Editing a nanobody against a biotin carboxyl carrier protein

The target is the biotin carboxyl carrier protein subunit of acetyl-CoA carboxylase from Actinomycetes.

Target sequence: MNSHPTQIRAEMVANVLSISVSVGEVIANGDILLLLESMKMEIPVLSEISGTVVEIAVSPGDVIQEGDLLIRLEAKV

Starting nanobody, numbered sequentially rather than by an antibody scheme: QVKLQESGGGLVQPGESLTLSCAVSVRISIFFALGWYRQAPGKQREMVASISTGGDTEYLDSVKGRFTVSRDNTKNTVKLQMNSLKPEDTAIYYCNARLDNPYVDYDYWGQGTQVTVSS

Computed backbone of the complex, before any changes:
């Protein structure tokens, strides 16, 4: 169960490579929200829902840890 | 956002060749696997060819030796070379890209391109 589909959080230590979306952008299930780097791999992070980007809590170059908020979405009504 | 667009389908005679191409709107190096599936009328979709990030390939037994899958990371394309085509190869061919990493397991699909081999 994903108990927080509107709160996109880091699952492990990673670097933020790039942000693929902007606040206010409409997004769909499967859209890439940002790219992370961990263990020399590029890891795209996807939305699991359709909705709107409400908050981007990170910037390219940030080091993030498990549990850190990355992006907050608002679900489509 | 992620779009897969197939091209290269058409009508051919038995024994002829076709090259399918799939243009991907993002860098294909992020995918665990890329490949081609096909679906003939009245049949389930089946894997035809797959190529991993490391270049390892896998093929449906009935196409081994006739089809070759390849990828070009600089052009963000995946190709399927189809030689010695048979009427049994008639189907809609779909490009597929799979993410499989600790965060996500997800498949992207193209809309398909028709391949018809005359009988």
């Amino acid at each position: 169960m994903n108990s927080h589909p509107t709160q996109i959080r880091a699952e492990m230590v990673a670097n933020v490579l790039s942000i693929s979306v902007s606040v206010g952008e409409v997004i769909a299930n499967g859209d890439i929200l940002l790219l992370l780097e961990s263990m020399k791999m590029e890891i795209p992070v996807l939305s699991e829902i359709s909705g709107t980007v409400v908050e981007i809590a990170v910037s390219p170059g940030d080091v993030i840890q498990e549990g850190d908020l990355l992006i907050r979405l608002e679900a489509k009504v | 956002q992620v779009k897969l667009q197939e091209s290269g389908g058409g009508l051919v005679q038995p024994g002829e060749s076709l090259t399918l191409s799939c243009a991907v709107s993002v860098r294909i190096s992020i995918f665990f696997a890329l490949g081609w599936y096909r679906q003939a009328p009245g049949k389930q979709r089946e894997m035809v060819a797959s190529i991993s990030t490391g270049g390892d390939t896998e093929y449906l037994d009935s196409v081994k030796g006739r089809f070759t899958v390849s990828r070009d990371n600089t052009k963000n394309t995946v190709k399927l070379q189809m030689n010695s085509l048979k009427p049994e190869d008639t189907a809609i061919y779909y490009c597929n890209a799979r993410l499989d990493n600790p965060y996500v397991d997800y498949d992207y699909w193209g809309q398909g391109t028709q391949v018809t081999v005359s009988s």

All structures and binding outcomes here are computed predictions, not measurements from an assay.

The first design carries I30V, and its predicted binding call is a loss. In the starting binder, Ile30 of CDR1 rests against the target's Pro44. With valine, the binder cannot be placed reliably on the target. Valine is one carbon smaller and may cover the proline ring less well. The starting sequence remains the current lead.

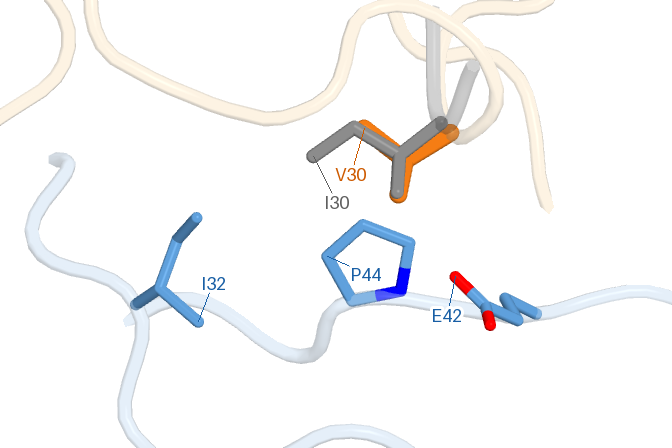
I30V, with the old side chain in gray, the new one in orange, and target residues Ile32, Glu42 and Pro44 in blue. Dashes in these pictures mark polar contacts in a single prediction; the discussion ignores those that don't recur across predictions.

For Y103M/Y108N, the prediction is a setback. Both tyrosines belong to the binder's CDR3: Tyr103 touches target Met12 and Ile43, while Tyr108 lies against target Gly30 and hydrogen-bonds to its backbone. No dependable complex emerges without them, and the loss of either ring could be responsible.

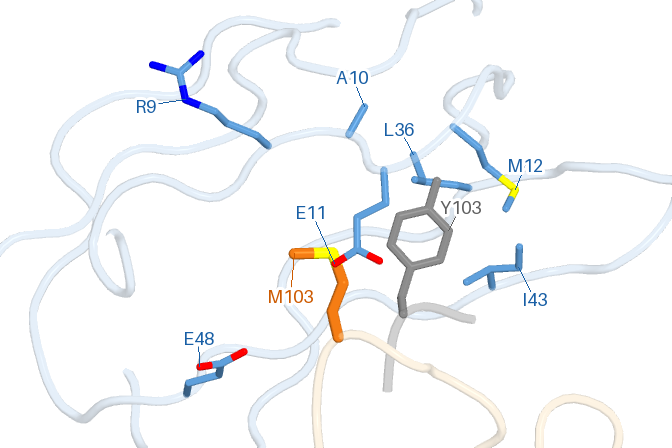
Y103M laid onto the earlier design's pose, with target residues including Met12 and Ile43.

The I30F/D56S variant shows improved predicted binding. Binder Phe30 keeps the contact with target Pro44 and also reaches Leu35, while position 56 in CDR2 has no lasting contact before or after. Elsewhere, binder Asn101 now meets target Ile43 and hydrogen-bonds to the Pro44 backbone, and binder Tyr103 trades target Met12 for Val45. A larger ring plausibly covers the nonpolar patch better, though the two edits are not tested separately. This design becomes the current lead.

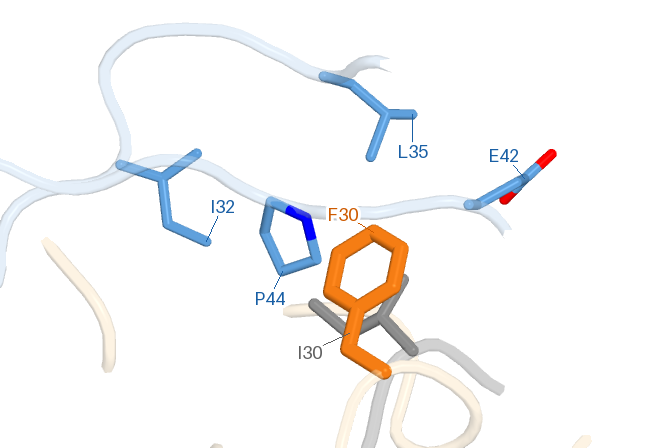
I30F with target residues Ile32, Leu35, Glu42 and Pro44.

P102I/Y108M makes modelled binding weaker. In the lead's CDR3, Pro102 touches target Met12, and Tyr108 bonds to the backbone of target Gly30. The variant's position on the target is uncertain. Replacing proline may loosen the loop, and methionine has no hydroxyl to offer the backbone, so either edit could hurt.

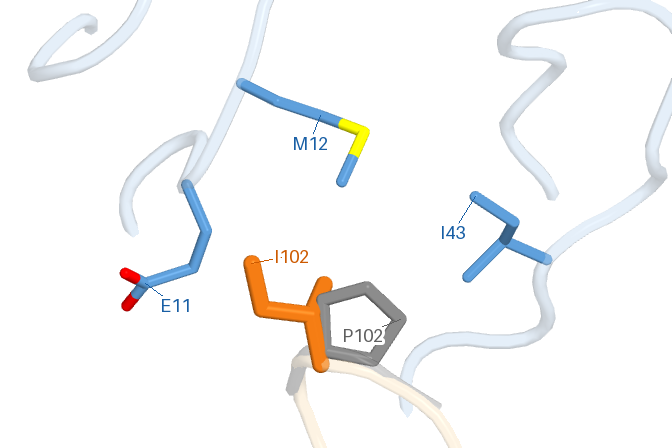
P102I with target residues Glu11, Met12 and Ile43.

Should the binder carry G54D/Y106R, its affinity is expected to fall. Gly54 in CDR2 has no consistent partner, but Tyr106 in CDR3 hydrogen-bonds to target Asn29 and leans on Gly30 and Leu46. The variant yields no trustworthy arrangement. A flexible, charged arginine may be a poor substitute for a ring beside leucine, although the new aspartate could also contribute.

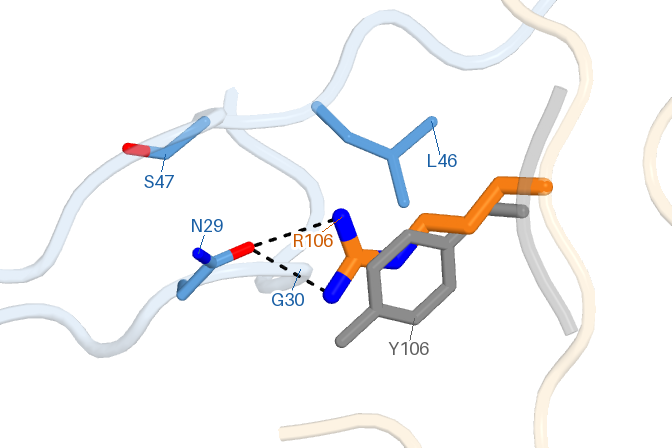
Y106R with target residues Asn29, Gly30, Leu46 and Ser47.

The computed binding call for R27K is a gain. Binder Arg27 in CDR1 forms a salt bridge with target Glu42, and lysine forms it too. Both supply the positive charge that suits this acidic partner, and the contacts do not explain why lysine does better. R27K joins I30F/D56S in the current lead.

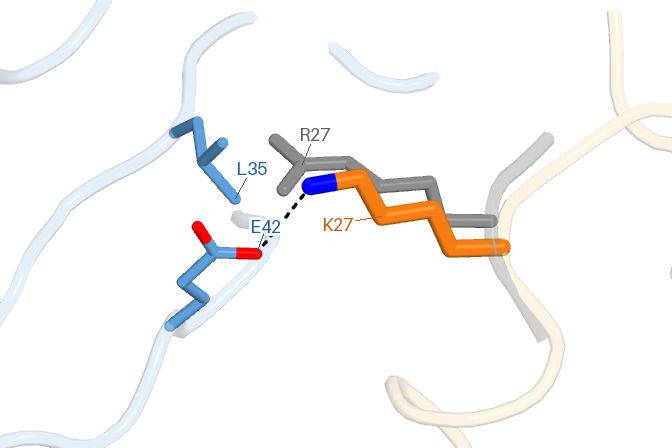
R27K with target residues Leu35 and Glu42.

D105S comes out as a neutral change in the prediction. Neither aspartate nor serine at this CDR3 position holds a steady contact with the target, which may be why removing the charge matters little. The edit is not carried forward.

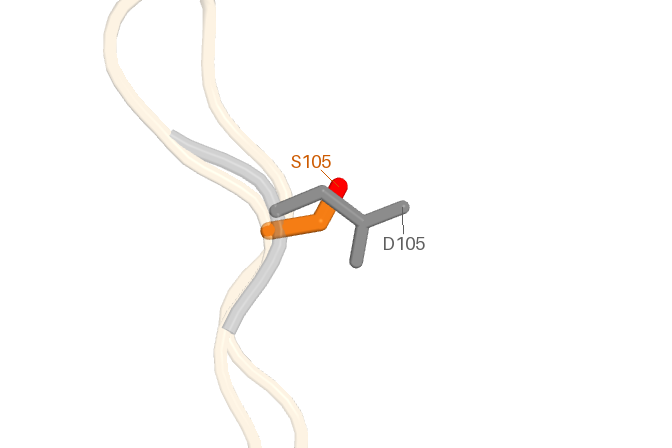
D105S, with no target residue close enough to be drawn.

The Y103L variant shows greatly reduced predicted binding. In the current lead, Tyr103 nestles among target Ala10, Glu11, Leu36, Ile43 and Val45, and hydrogen-bonds to the Glu11 backbone. Leucine leaves the binder without a convincing fit. It is hydrophobic, like much of this site, but probably lacks the reach to fill it and cannot make a side-chain hydrogen bond.

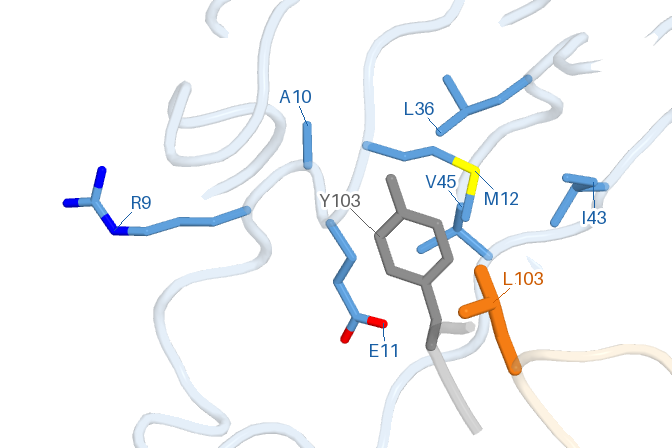
Y103L with target residues including Ala10, Glu11, Leu36, Ile43 and Val45.

K27Y makes computed binding much weaker. An uncharged tyrosine cannot reproduce the salt bridge from binder Lys27 to target Glu42, and the complex is no longer modelled with confidence. Since arginine and lysine both make that bridge, positive charge appears to be what this position needs.

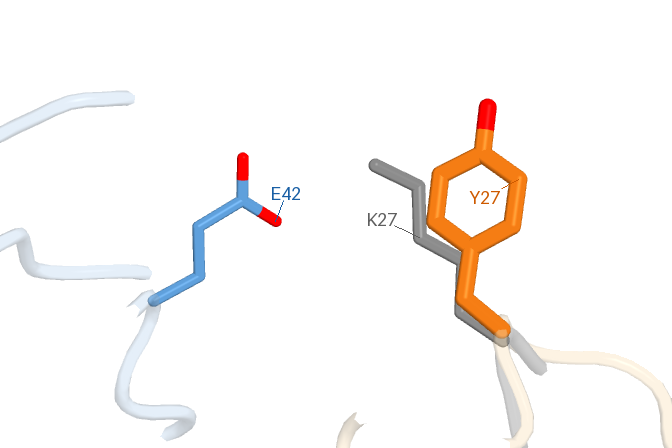
K27Y with target residue Glu42.

If the binder takes on F30E, its affinity is predicted to fall sharply. Binder Phe30 covers target Leu35 and Pro44, whereas the glutamate variant finds no clear placement. A carboxylate is likely unwelcome on that nonpolar surface, and the target's nearby Glu42 may repel it.

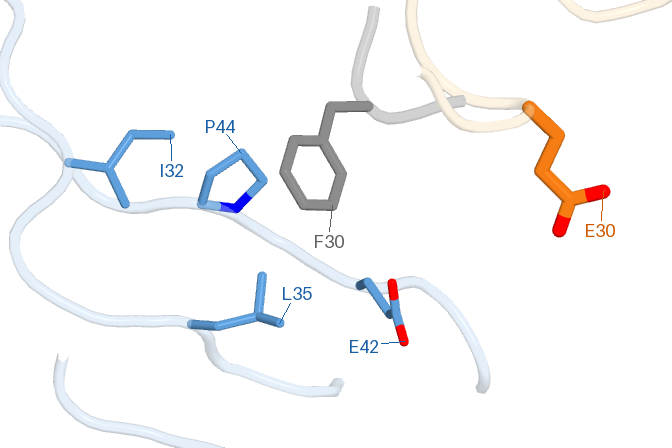
F30E laid onto the earlier design's pose, with target residues Ile32, Leu35, Glu42 and Pro44.

The predicted call for Y103W/Y106N is a large loss. In the lead, Tyr103 occupies the site around target Glu11 and Val45, while Tyr106 spans target Asn29, Gly30 and Leu46. The variant's contacts are too uncertain to read. Tryptophan may be too bulky for the first site, or asparagine too small for the second.

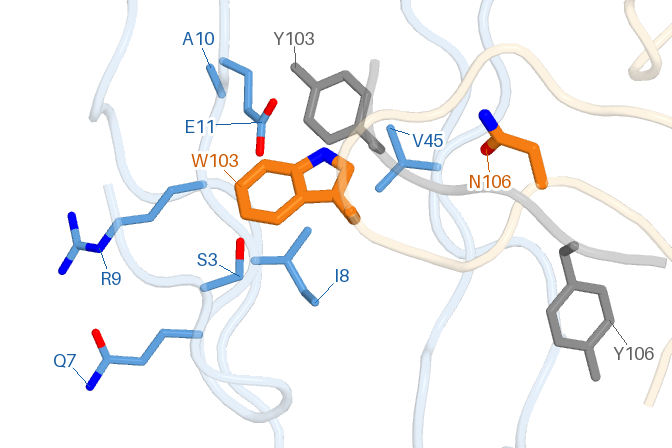
Y103W/Y106N with target residues including Arg9, Ala10, Glu11 and Val45.

Y106Q amounts to a major predicted setback. Binder Tyr106 bonds to target Asn29 and touches Gly30 and Leu46, but glutamine keeps no stable contact. The binder's Val2 also loses target Ile32, and its Val104 loses target Leu46 and Glu48. Contacts appear from binder Val26, Leu99 and Pro102 to target Ile32, Leu46 and Glu11, respectively, but evidently do not compensate. Glutamine can form hydrogen bonds, so the ring's shape and surface seem to be what is missing.

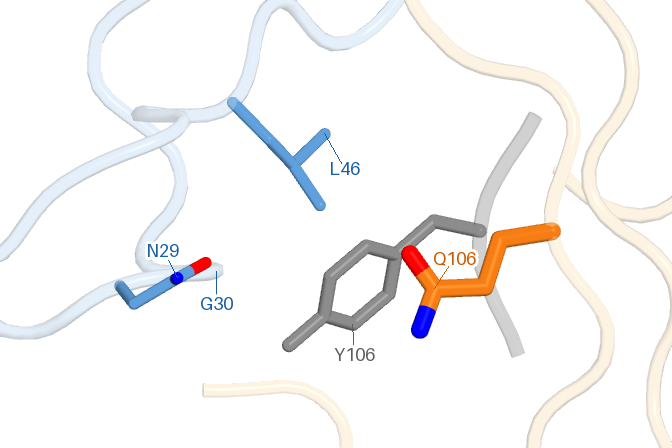
Y106Q with target residues Asn29, Gly30 and Leu46.

The Y103N variant shows far poorer modelled binding. Binder Tyr103 reaches both the target's Glu11 backbone and the hydrophobic side chains of Leu36, Ile43 and Val45. With asparagine, no reliable binding geometry is found. Short and polar, it probably cannot span the site or match its oily lining.

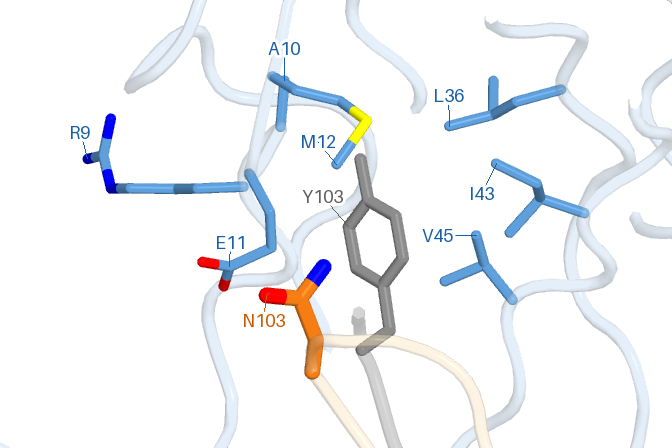
Y103N laid onto the earlier design's pose, with target residues including Glu11, Leu36, Ile43 and Val45.

R98H makes predicted binding stronger. This CDR3 position has no persistent target contact as either arginine or histidine, so direct contacts do not explain the gain. An effect on the loop's shape is one possibility. The edit is kept, and the current lead now carries R27K/I30F/D56S/R98H.

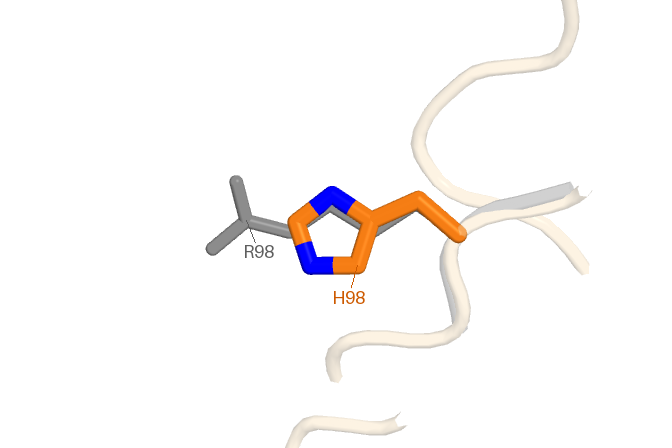
R98H, with no target residue near enough to be drawn.

Should the binder carry Y103F/Y108F, its computed affinity falls. Both rings keep their neighbors: binder Phe103 still sits among target Ala10, Glu11, Leu36, Ile43 and Val45, and binder Phe108 still touches target Gly30 and Leu46. What disappears with the hydroxyls is the hydrogen bonding to the target backbone at Glu11 and Gly30. This suggests that the rings are enough to hold the arrangement, while at least one of the hydroxyls adds to predicted affinity.

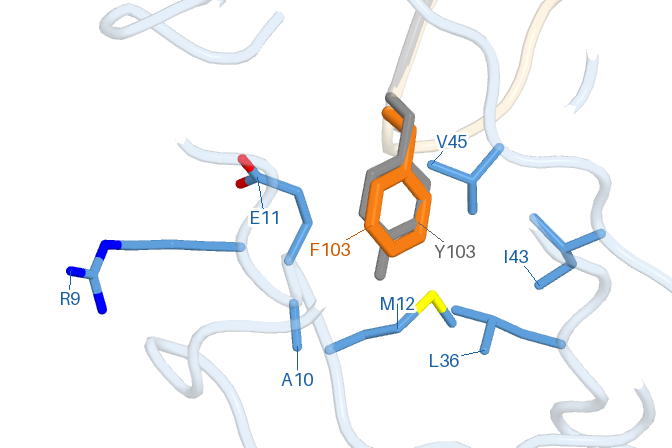
Y103F with target residues including Ala10, Glu11, Leu36, Ile43 and Val45.

The modelled binding call for F30L/Y108T is a heavy loss. In the lead, Phe30 lies over target Leu35 and Pro44, and Tyr108 engages target Gly30 and Leu46. With both rings replaced by smaller side chains, the binder has no well-defined place on the target. Lost surface and a lost backbone bond are plausible causes, but neither edit can be singled out.

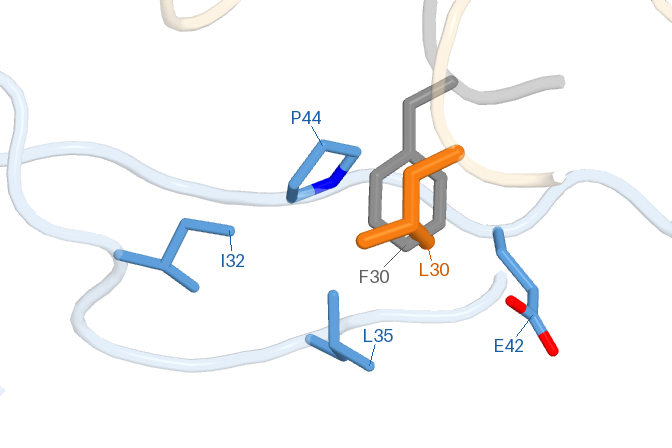
F30L with target residues Ile32, Leu35, Glu42 and Pro44.

For Y108I, the prediction is a severe setback. Binder Tyr108 touches target Gly30 and Leu46 and bonds to the Gly30 backbone, while isoleucine makes no lasting contact. The binder's Gln1 also loses its contact with target Asp31 and its bond to the Ile32 backbone, and binder Val104 leaves target Leu46. A new backbone hydrogen bond between binder Pro102 and target Met1 does not make up the difference. Tyr108 seems to steady this part of the interface in a way that hydrophobicity alone cannot.

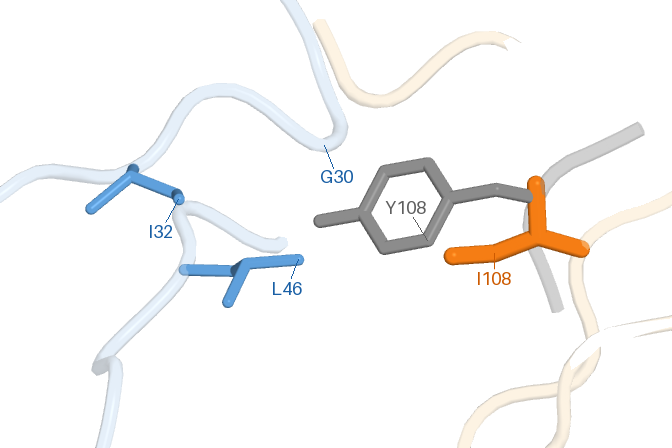
Y108I with target residues Gly30, Ile32 and Leu46.

The best design overall is R27K/I30F/D56S/R98H. It is predicted to bind far better than the starting nanobody, although confidence in its modelled interface is only moderate.

Final sequence: QVKLQESGGGLVQPGESLTLSCAVSVKISFFFALGWYRQAPGKQREMVASISTGGSTEYLDSVKGRFTVSRDNTKNTVKLQMNSLKPEDTAIYYCNAHLDNPYVDYDYWGQGTQVTVSS

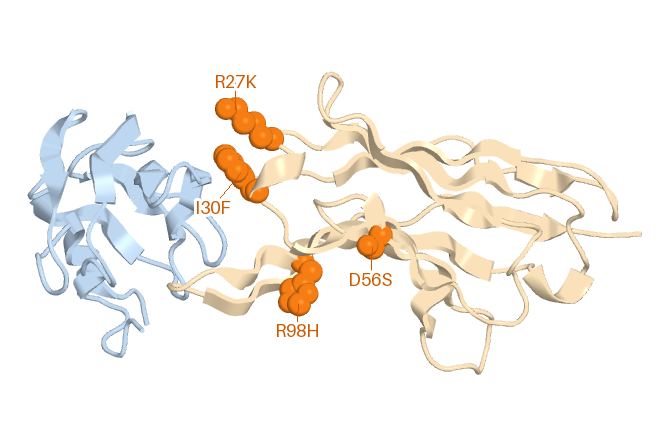
The whole final complex, with the target in pale blue, the binder in pale orange, and the side chains changed by R27K/I30F/D56S/R98H as orange spheres.

Against this target, the predictions favor a binder with tyrosines at CDR3 positions 103, 106 and 108, each combining ring contact with a hydrogen bond. Tyr103 sits against target Leu36, Ile43 and Val45 while bonding to the Glu11 backbone. Tyr106 and Tyr108 share target Gly30 and Leu46, bonding to Asn29 and the Gly30 backbone, respectively. The binder's Leu99, Asn101, Pro102 and Val104 extend the CDR3 surface, and its framework residues Gln1 and Val2 meet the target around Ile32, though none of these is edited alone.

In CDR1, the predictions favor a positive charge at position 27 facing target Glu42, with lysine ahead of arginine. They also point to a large nonpolar side chain at position 30 over target Leu35 and Pro44, with the caveat that phenylalanine arrives together with D56S. Histidine is preferred to arginine at binder position 98 for reasons the contacts leave open, and position 105 tolerates serine. The edits to avoid are those that remove the charge at 27, put a small or acidic residue at 30, replace the interface tyrosines with nonaromatic side chains, or strip the hydroxyls from Tyr103 and Tyr108 together.